Student: The target is a bacterial Activator of Hsp90 ATPase homologue 1/2-like C-terminal domain-containing protein.

Target sequence: MTTFSTKRAIPASPSSVFAAFQNPDRLARWWGPHGFTNTFETFEFQPGGKWVFSMHGPDGKTYPNESMFVSIVPNSEIVIRHVCQPHFQLTITLQEHPAGTLLAWEQAFDDDSVANAIRHIVETANEQNLDRLCAEVQSDALSAS

Starting antibody Fv, numbered sequentially along each chain: VH: QVQLVQSGAEVKKPGSSVKVSCKASGGTFDNLLISWVRQAPGQGLEWMGWIFINIGIANYAQKFQGRVIITADESSNTAYMELNSLKSEDTAVYYCAKVDYETSEYSPDDTYFYPGIWGQGTMVTVSS VL: DIVLTQTPLSLPVSLGDQASISCRSSQSLEDSDGNSAFHWYLQKPGQSPKLLIYKVSNRASGVPDRFSGSGSGTDFTLKISRVEAEDLGVYFCSQTLEGATFTFGAGTKLELK

Tutor: Every structure and outcome here is a computed prediction, with no laboratory measurement behind it.

Student: What happens with VH Phe52Tyr, Ile57Val, Glu102Asp and Phe113Asn together?

Tutor: This mutant is a much poorer predicted binder than the starting design, which remains the reference. Originally, VH Phe52 rests against target Val114, Ala117 and Ile118, VH Ile57 against Ile118, and VH Phe113 against Asn116 and Ala117, while VH Glu102 grazes Ser113. Making that largely nonpolar cover smaller or more polar may be costly, but the mutant cannot be placed reliably on the target, so its contacts are unknown.

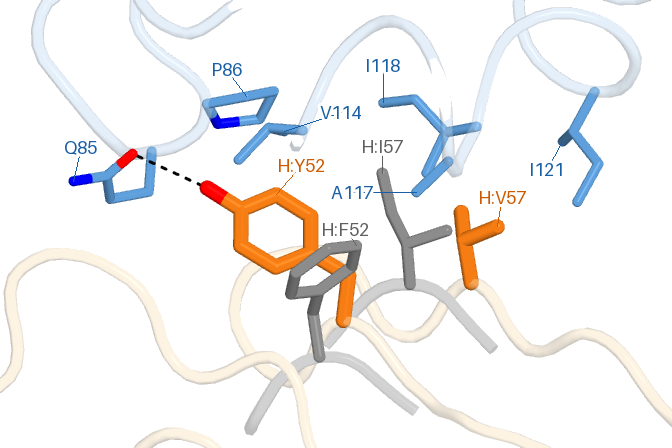
VH Phe52Tyr and Ile57Val near target Val114, Ala117 and Ile118, with old side chains gray, new ones orange and target residues blue. In every panel, a dashed line is a polar contact in that particular model; the text counts only contacts that most of the models share.

Student: How about VH Gly56Ala, Asn59Gly, Tyr101Trp and Thr111Tyr?

Tutor: They are predicted to diminish binding sharply, and no dependable pose emerges. In the reference, VH Gly56 has no steady partner, VH Asn59 touches target Ile121, and VH Tyr101 touches target Ser113. VH Thr111 nestles against target Ser113 and Asn116, hydrogen bonding to the latter. Larger rings might crowd this helix, though no substitution can be singled out.

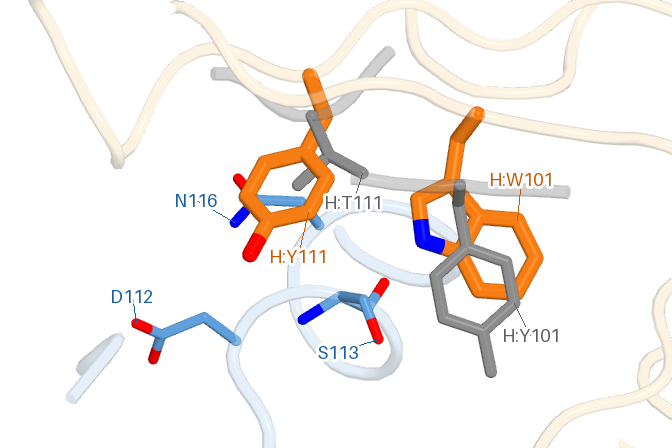
VH Thr111Tyr and Tyr101Trp beside target Asp112, Ser113 and Asn116.

Student: And VH Ile55Phe, Asn59Gln, Asp110Asn and Thr111Asn?

Tutor: That set is expected to hurt, so the reference stays. VH Phe55 keeps isoleucine's contacts with target Gln85 and Pro86 and adds Val114, while VH Asn111 hydrogen bonds to target Ser113 as well as Asn116. However, VH Gln59 only skims target Ile121, and VH 110 loses its faint touch on Asn116. VH Asn31 also loses a hydrogen bond to target Gln85, and VH Phe113 trades target Asn116 for Ser113. These losses may outweigh the gains.

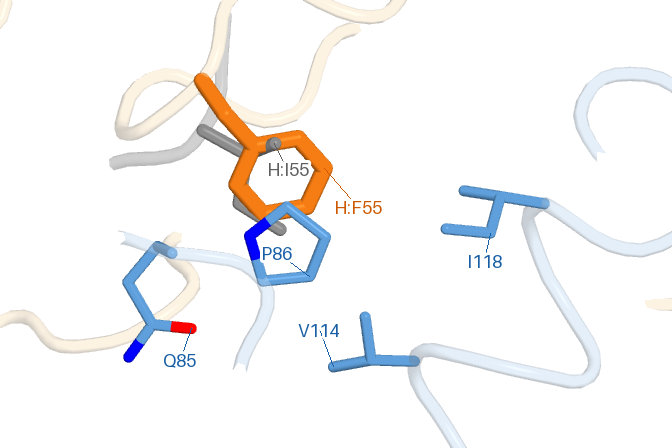
VH Ile55Phe with target Gln85, Pro86, Val114 and Ile118.

Student: What does VL Ala37Ser do alone?

Tutor: It gives a better predicted binder, which becomes the reference. Neither alanine nor serine at this CDR-L1 position touches the target steadily, so contacts don't explain the gain. The added hydroxyl could act indirectly on neighboring loops, but that is conjecture.

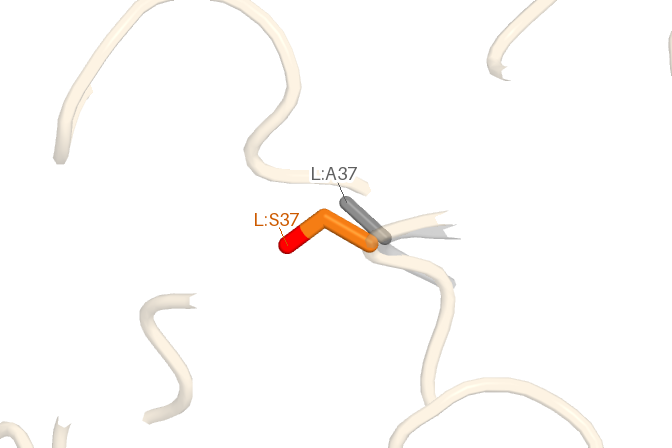
VL Ala37Ser, with no target residue close enough to draw.

Student: With VL Ser37 in place, what about VH Asn31Tyr?

Tutor: Predicted binding is about the same, and the substitution is not kept. In the current reference, this CDR-H1 asparagine hydrogen bonds to target Asp111 and touches Val114. Tyrosine spreads across target Gln85, Pro86, Asp111 and Val114, and hydrogen bonds to the His87 backbone instead. VH Asp30 and Ile57 also gain contacts, so a broader footprint need not improve the prediction.

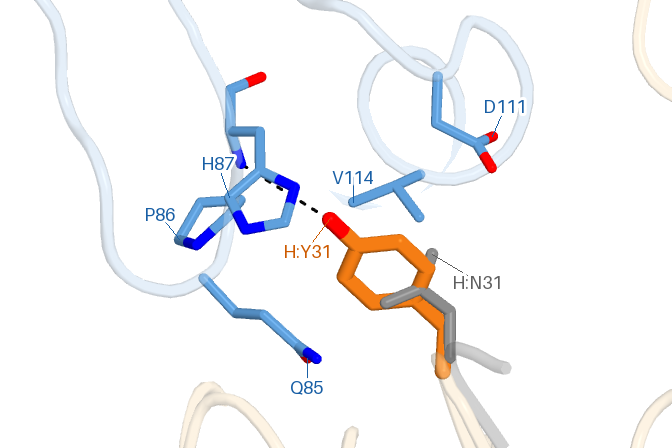
VH Asn31Tyr among target Gln85, Pro86, His87, Asp111 and Val114.

Student: What about VH Thr111Ala?

Tutor: It is predicted to diminish binding, so threonine stays. Alanine in this CDR-H3 position still touches target Asn116, but loses the hydrogen bond to it and the contact with Ser113. VH Pro108 also loses a backbone hydrogen bond to target Thr2, although VH Ile55 gains contact with Val114. Threonine's compact shape and hydroxyl probably both suit this polar spot.

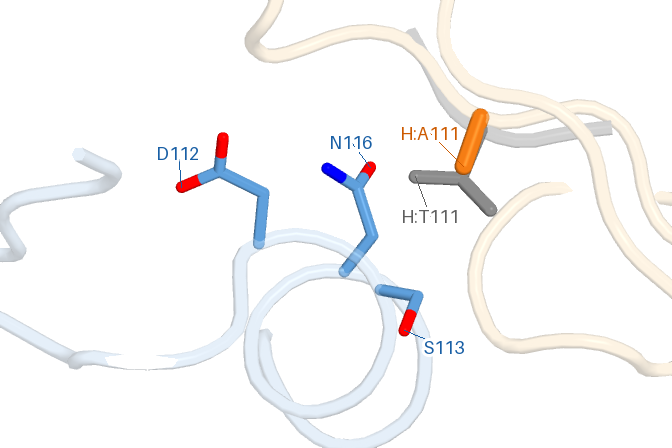
VH Thr111Ala next to target Asp112, Ser113 and Asn116.

Student: How do VH Phe52Leu, Thr103Val, Pro108Ile and Asp109Asn fare?

Tutor: Together they are expected to hurt badly, and the mutant's placement is uncertain. Leucine removes the VH 52 ring from the target's nonpolar patch, and valine cannot make VH Thr103's hydrogen bond to target Ser113. Isoleucine may loosen the loop at VH Pro108, whose backbone bonds to target Thr2 and Asn116. Asparagine lacks the charge for VH Asp109's salt bridge with target Arg119. Any of these could contribute.

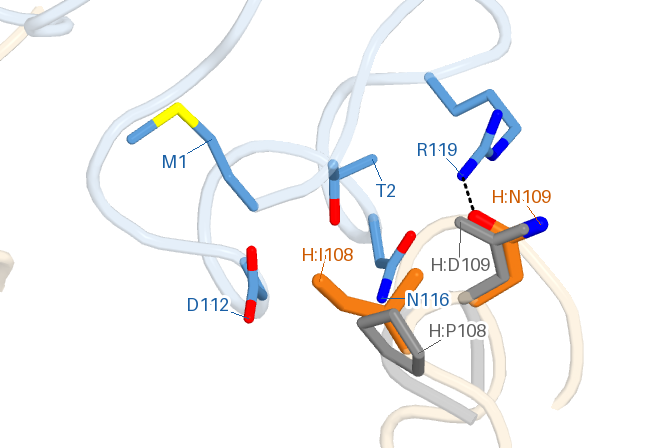
VH Pro108Ile and Asp109Asn near target Thr2, Asn116 and Arg119.

Student: And VH Ile55Phe, Asp109Glu, Thr111Leu and Phe113Ile?

Tutor: The result is a far poorer predicted binder, with no trustworthy pose. VH 55, beside target Gln85 and Pro86, grows bulkier. Glutamate keeps the charge that pairs with target Arg119 but changes its reach, leucine cannot hydrogen bond to target Asn116, and VH 113 loses the ring lying over target Asn116 and Ala117. Disrupted CDR-H3 contacts are a plausible cause, though unproven.

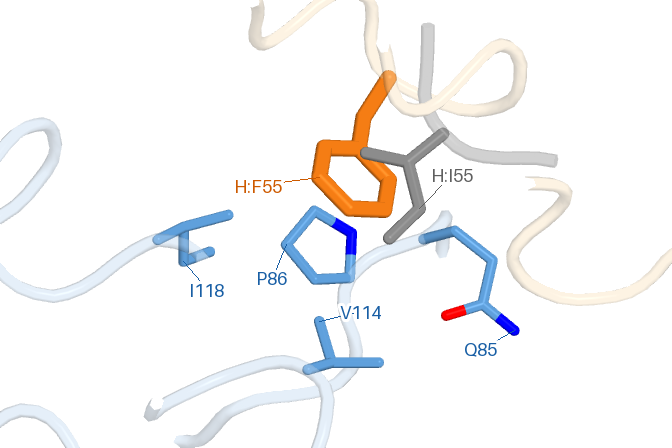
VH Ile55Phe alongside target Gln85, Pro86, Val114 and Ile118.

Student: What is the effect of VH Trp50Lys?

Tutor: It is predicted to diminish binding greatly, so tryptophan stays. This CDR-H2 ring lies against target Ala117. Lysine hydrogen bonds to that residue's backbone instead, and VH Ile57 gains contact with target Ile121. A flexible, charged chain is probably a poor replacement for a broad ring on so nonpolar a surface.

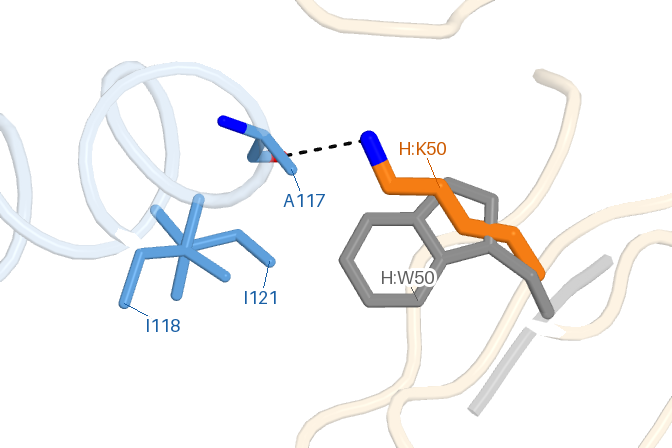
VH Trp50Lys facing target Ala117, Ile118 and Ile121.

Student: What about VH Asn31Tyr and Ile55Phe with VL Glu98Phe and Gly99His?

Tutor: This combination is predicted to boost binding, and all four join VL Ser37 in the reference. VH Tyr31 covers target Gln85, Pro86, Asp111 and Val114, exchanging asparagine's Asp111 hydrogen bond for bonds to the His87 backbone and side chain. VH Phe55 adds target Val114 to its Gln85 and Pro86 contacts. In CDR-L3, Phe98 loses glutamate's slight touch on target His120. VL His99, replacing a glycine that merely brushed target Asn116, leans on His120 and hydrogen bonds to it.

Elsewhere, VH Asn54 meets target Gln85 and the VH Gly56 backbone bonds to target Lys61, while VH Pro108 releases target Thr2. The new histidine contact is an appealing explanation, since VH Tyr31 alone was neutral, but the credit belongs to the group.

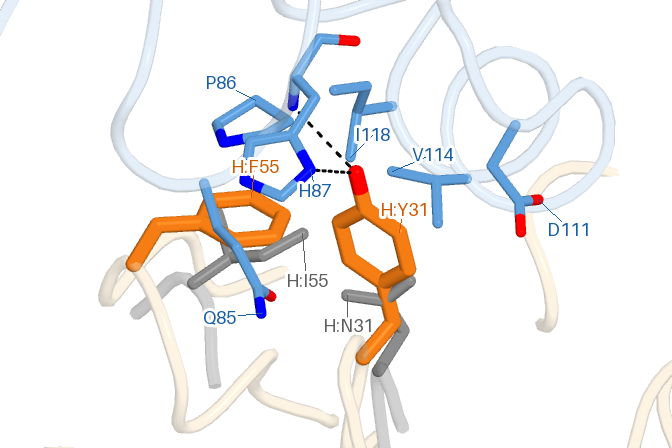
VH Asn31Tyr and Ile55Phe around target Gln85, Pro86, His87, Asp111 and Val114.

Student: From there, what does VH Thr103Ile do?

Tutor: It is expected to hurt severely, and threonine is retained. Threonine hydrogen bonds to both the backbone and side chain of target Ser113, whereas isoleucine only grazes Asp112 and Ser113. VH Phe113 picks up contact with target Ser113, but VH Gly56 loses its bond to Lys61. The missing hydroxyl is the likely problem, perhaps along with added bulk.

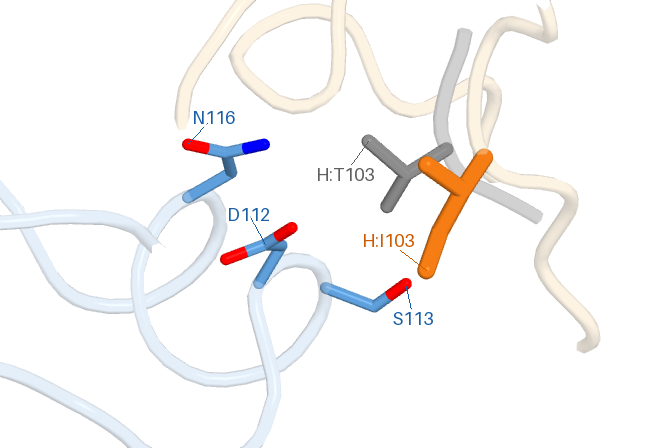
VH Thr103Ile beside target Asp112, Ser113 and Asn116.

Student: And VH Tyr101Gln?

Tutor: That makes a much poorer predicted binder, so tyrosine stays. Both residues touch target Ser113, and the visible difference lies elsewhere. VH Tyr31 gives up target Gln85, Pro86 and the His87 backbone, and hydrogen bonds to Asp111 and Ser113. This suggests that the ring at VH 101 helps position the neighboring loop.

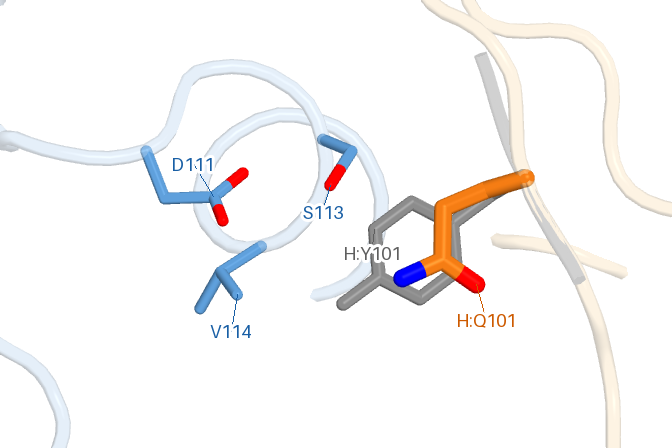
VH Tyr101Gln near target Asp111, Ser113 and Val114.

Student: What about VH Tyr31Leu, Phe55Leu, Tyr101Arg and Thr103Asp?

Tutor: They are predicted to diminish binding steeply, with no settled pose, and none is kept. The leucines remove the rings covering target Gln85, Pro86 and Val114, along with the hydroxyl available to His87. Arginine and aspartate put charges where neutral residues met target Ser113. The drop fits the single substitutions at VH 101 and 103, without identifying a cause.

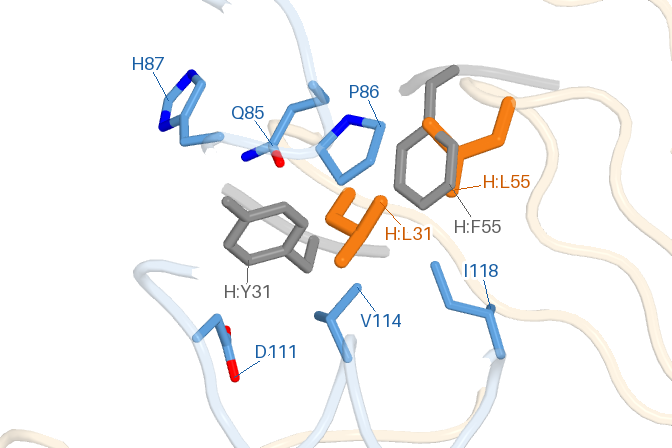
VH Tyr31Leu and Phe55Leu with target Gln85, Pro86, His87 and Val114.

Student: How about VH Asp30Tyr, Asn54Asp, Glu102Asp and Phe113Tyr?

Tutor: These are expected to hurt a great deal, leaving the reference unchanged. There, VH Asp30 brushes target Gln85 and VH Asn54 sits against it, VH Glu102 skims target Ser113, and VH Phe113 rests on target Ala117. New bulk or charge near Gln85, or a hydroxyl near Ala117, might fit badly, but the pose is too uncertain to tell.

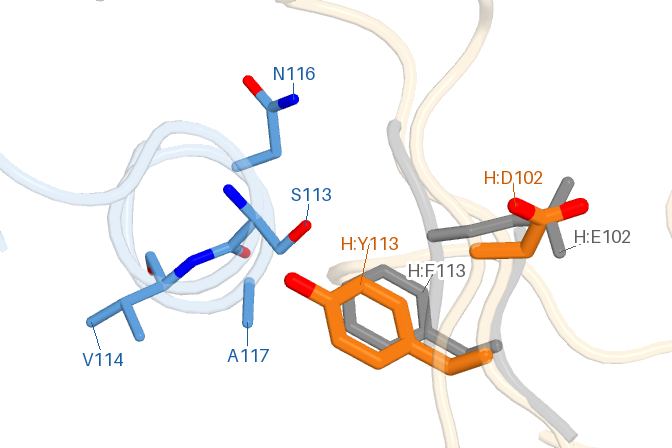
VH Phe113Tyr and Glu102Asp, laid onto the reference's pose, near target Ser113, Asn116 and Ala117.

Student: Which design comes out best overall?

Tutor: The one carrying VH Asn31Tyr and Ile55Phe with VL Ala37Ser, Glu98Phe and Gly99His. It is a far better predicted binder than the start, although confidence in its interface is only moderate.

Final sequence: VH: QVQLVQSGAEVKKPGSSVKVSCKASGGTFDYLLISWVRQAPGQGLEWMGWIFINFGIANYAQKFQGRVIITADESSNTAYMELNSLKSEDTAVYYCAKVDYETSEYSPDDTYFYPGIWGQGTMVTVSS VL: DIVLTQTPLSLPVSLGDQASISCRSSQSLEDSDGNSSFHWYLQKPGQSPKLLIYKVSNRASGVPDRFSGSGSGTDFTLKISRVEAEDLGVYFCSQTLFHATFTFGAGTKLELK

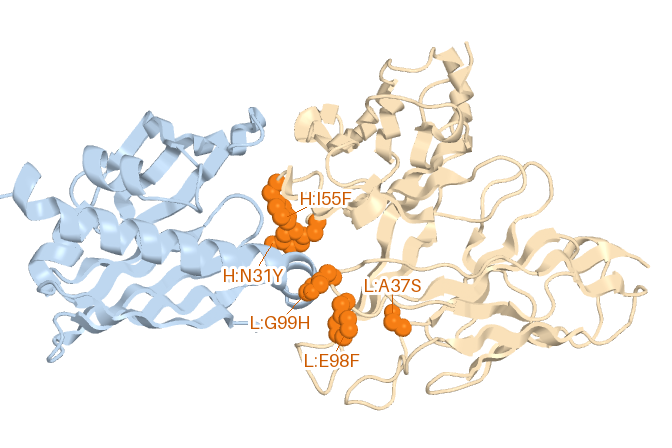
The whole final complex, with the target pale blue, the binder pale orange and side chains that differ from the start as orange spheres.

Student: So what does this target want from a binder?

Tutor: The predictions favor nonpolar cover over target Val114, Ala117, Ile118 and Ile121, supplied by VH Trp50, Phe52, Ile57 and Phe113. Around target Ser113 and Asn116, they favor small hydroxyl-bearing residues at VH 103 and 111 and a tyrosine at VH 101. VH Asp109 provides a negative partner for target Arg119, though it, like VH 52, 57 and 113, was only changed in groups.

The predictions also favor, as a set, rings at VH 31 and 55 over the target's Gln85 to His87 loop, VL His99 against target His120, and VL Phe98. VL Ser37 is favored for reasons that remain unclear. They argue against lysine at VH 50, glutamine at VH 101, stripping the hydroxyl from either threonine, and assuming that extra contacts alone make a better design.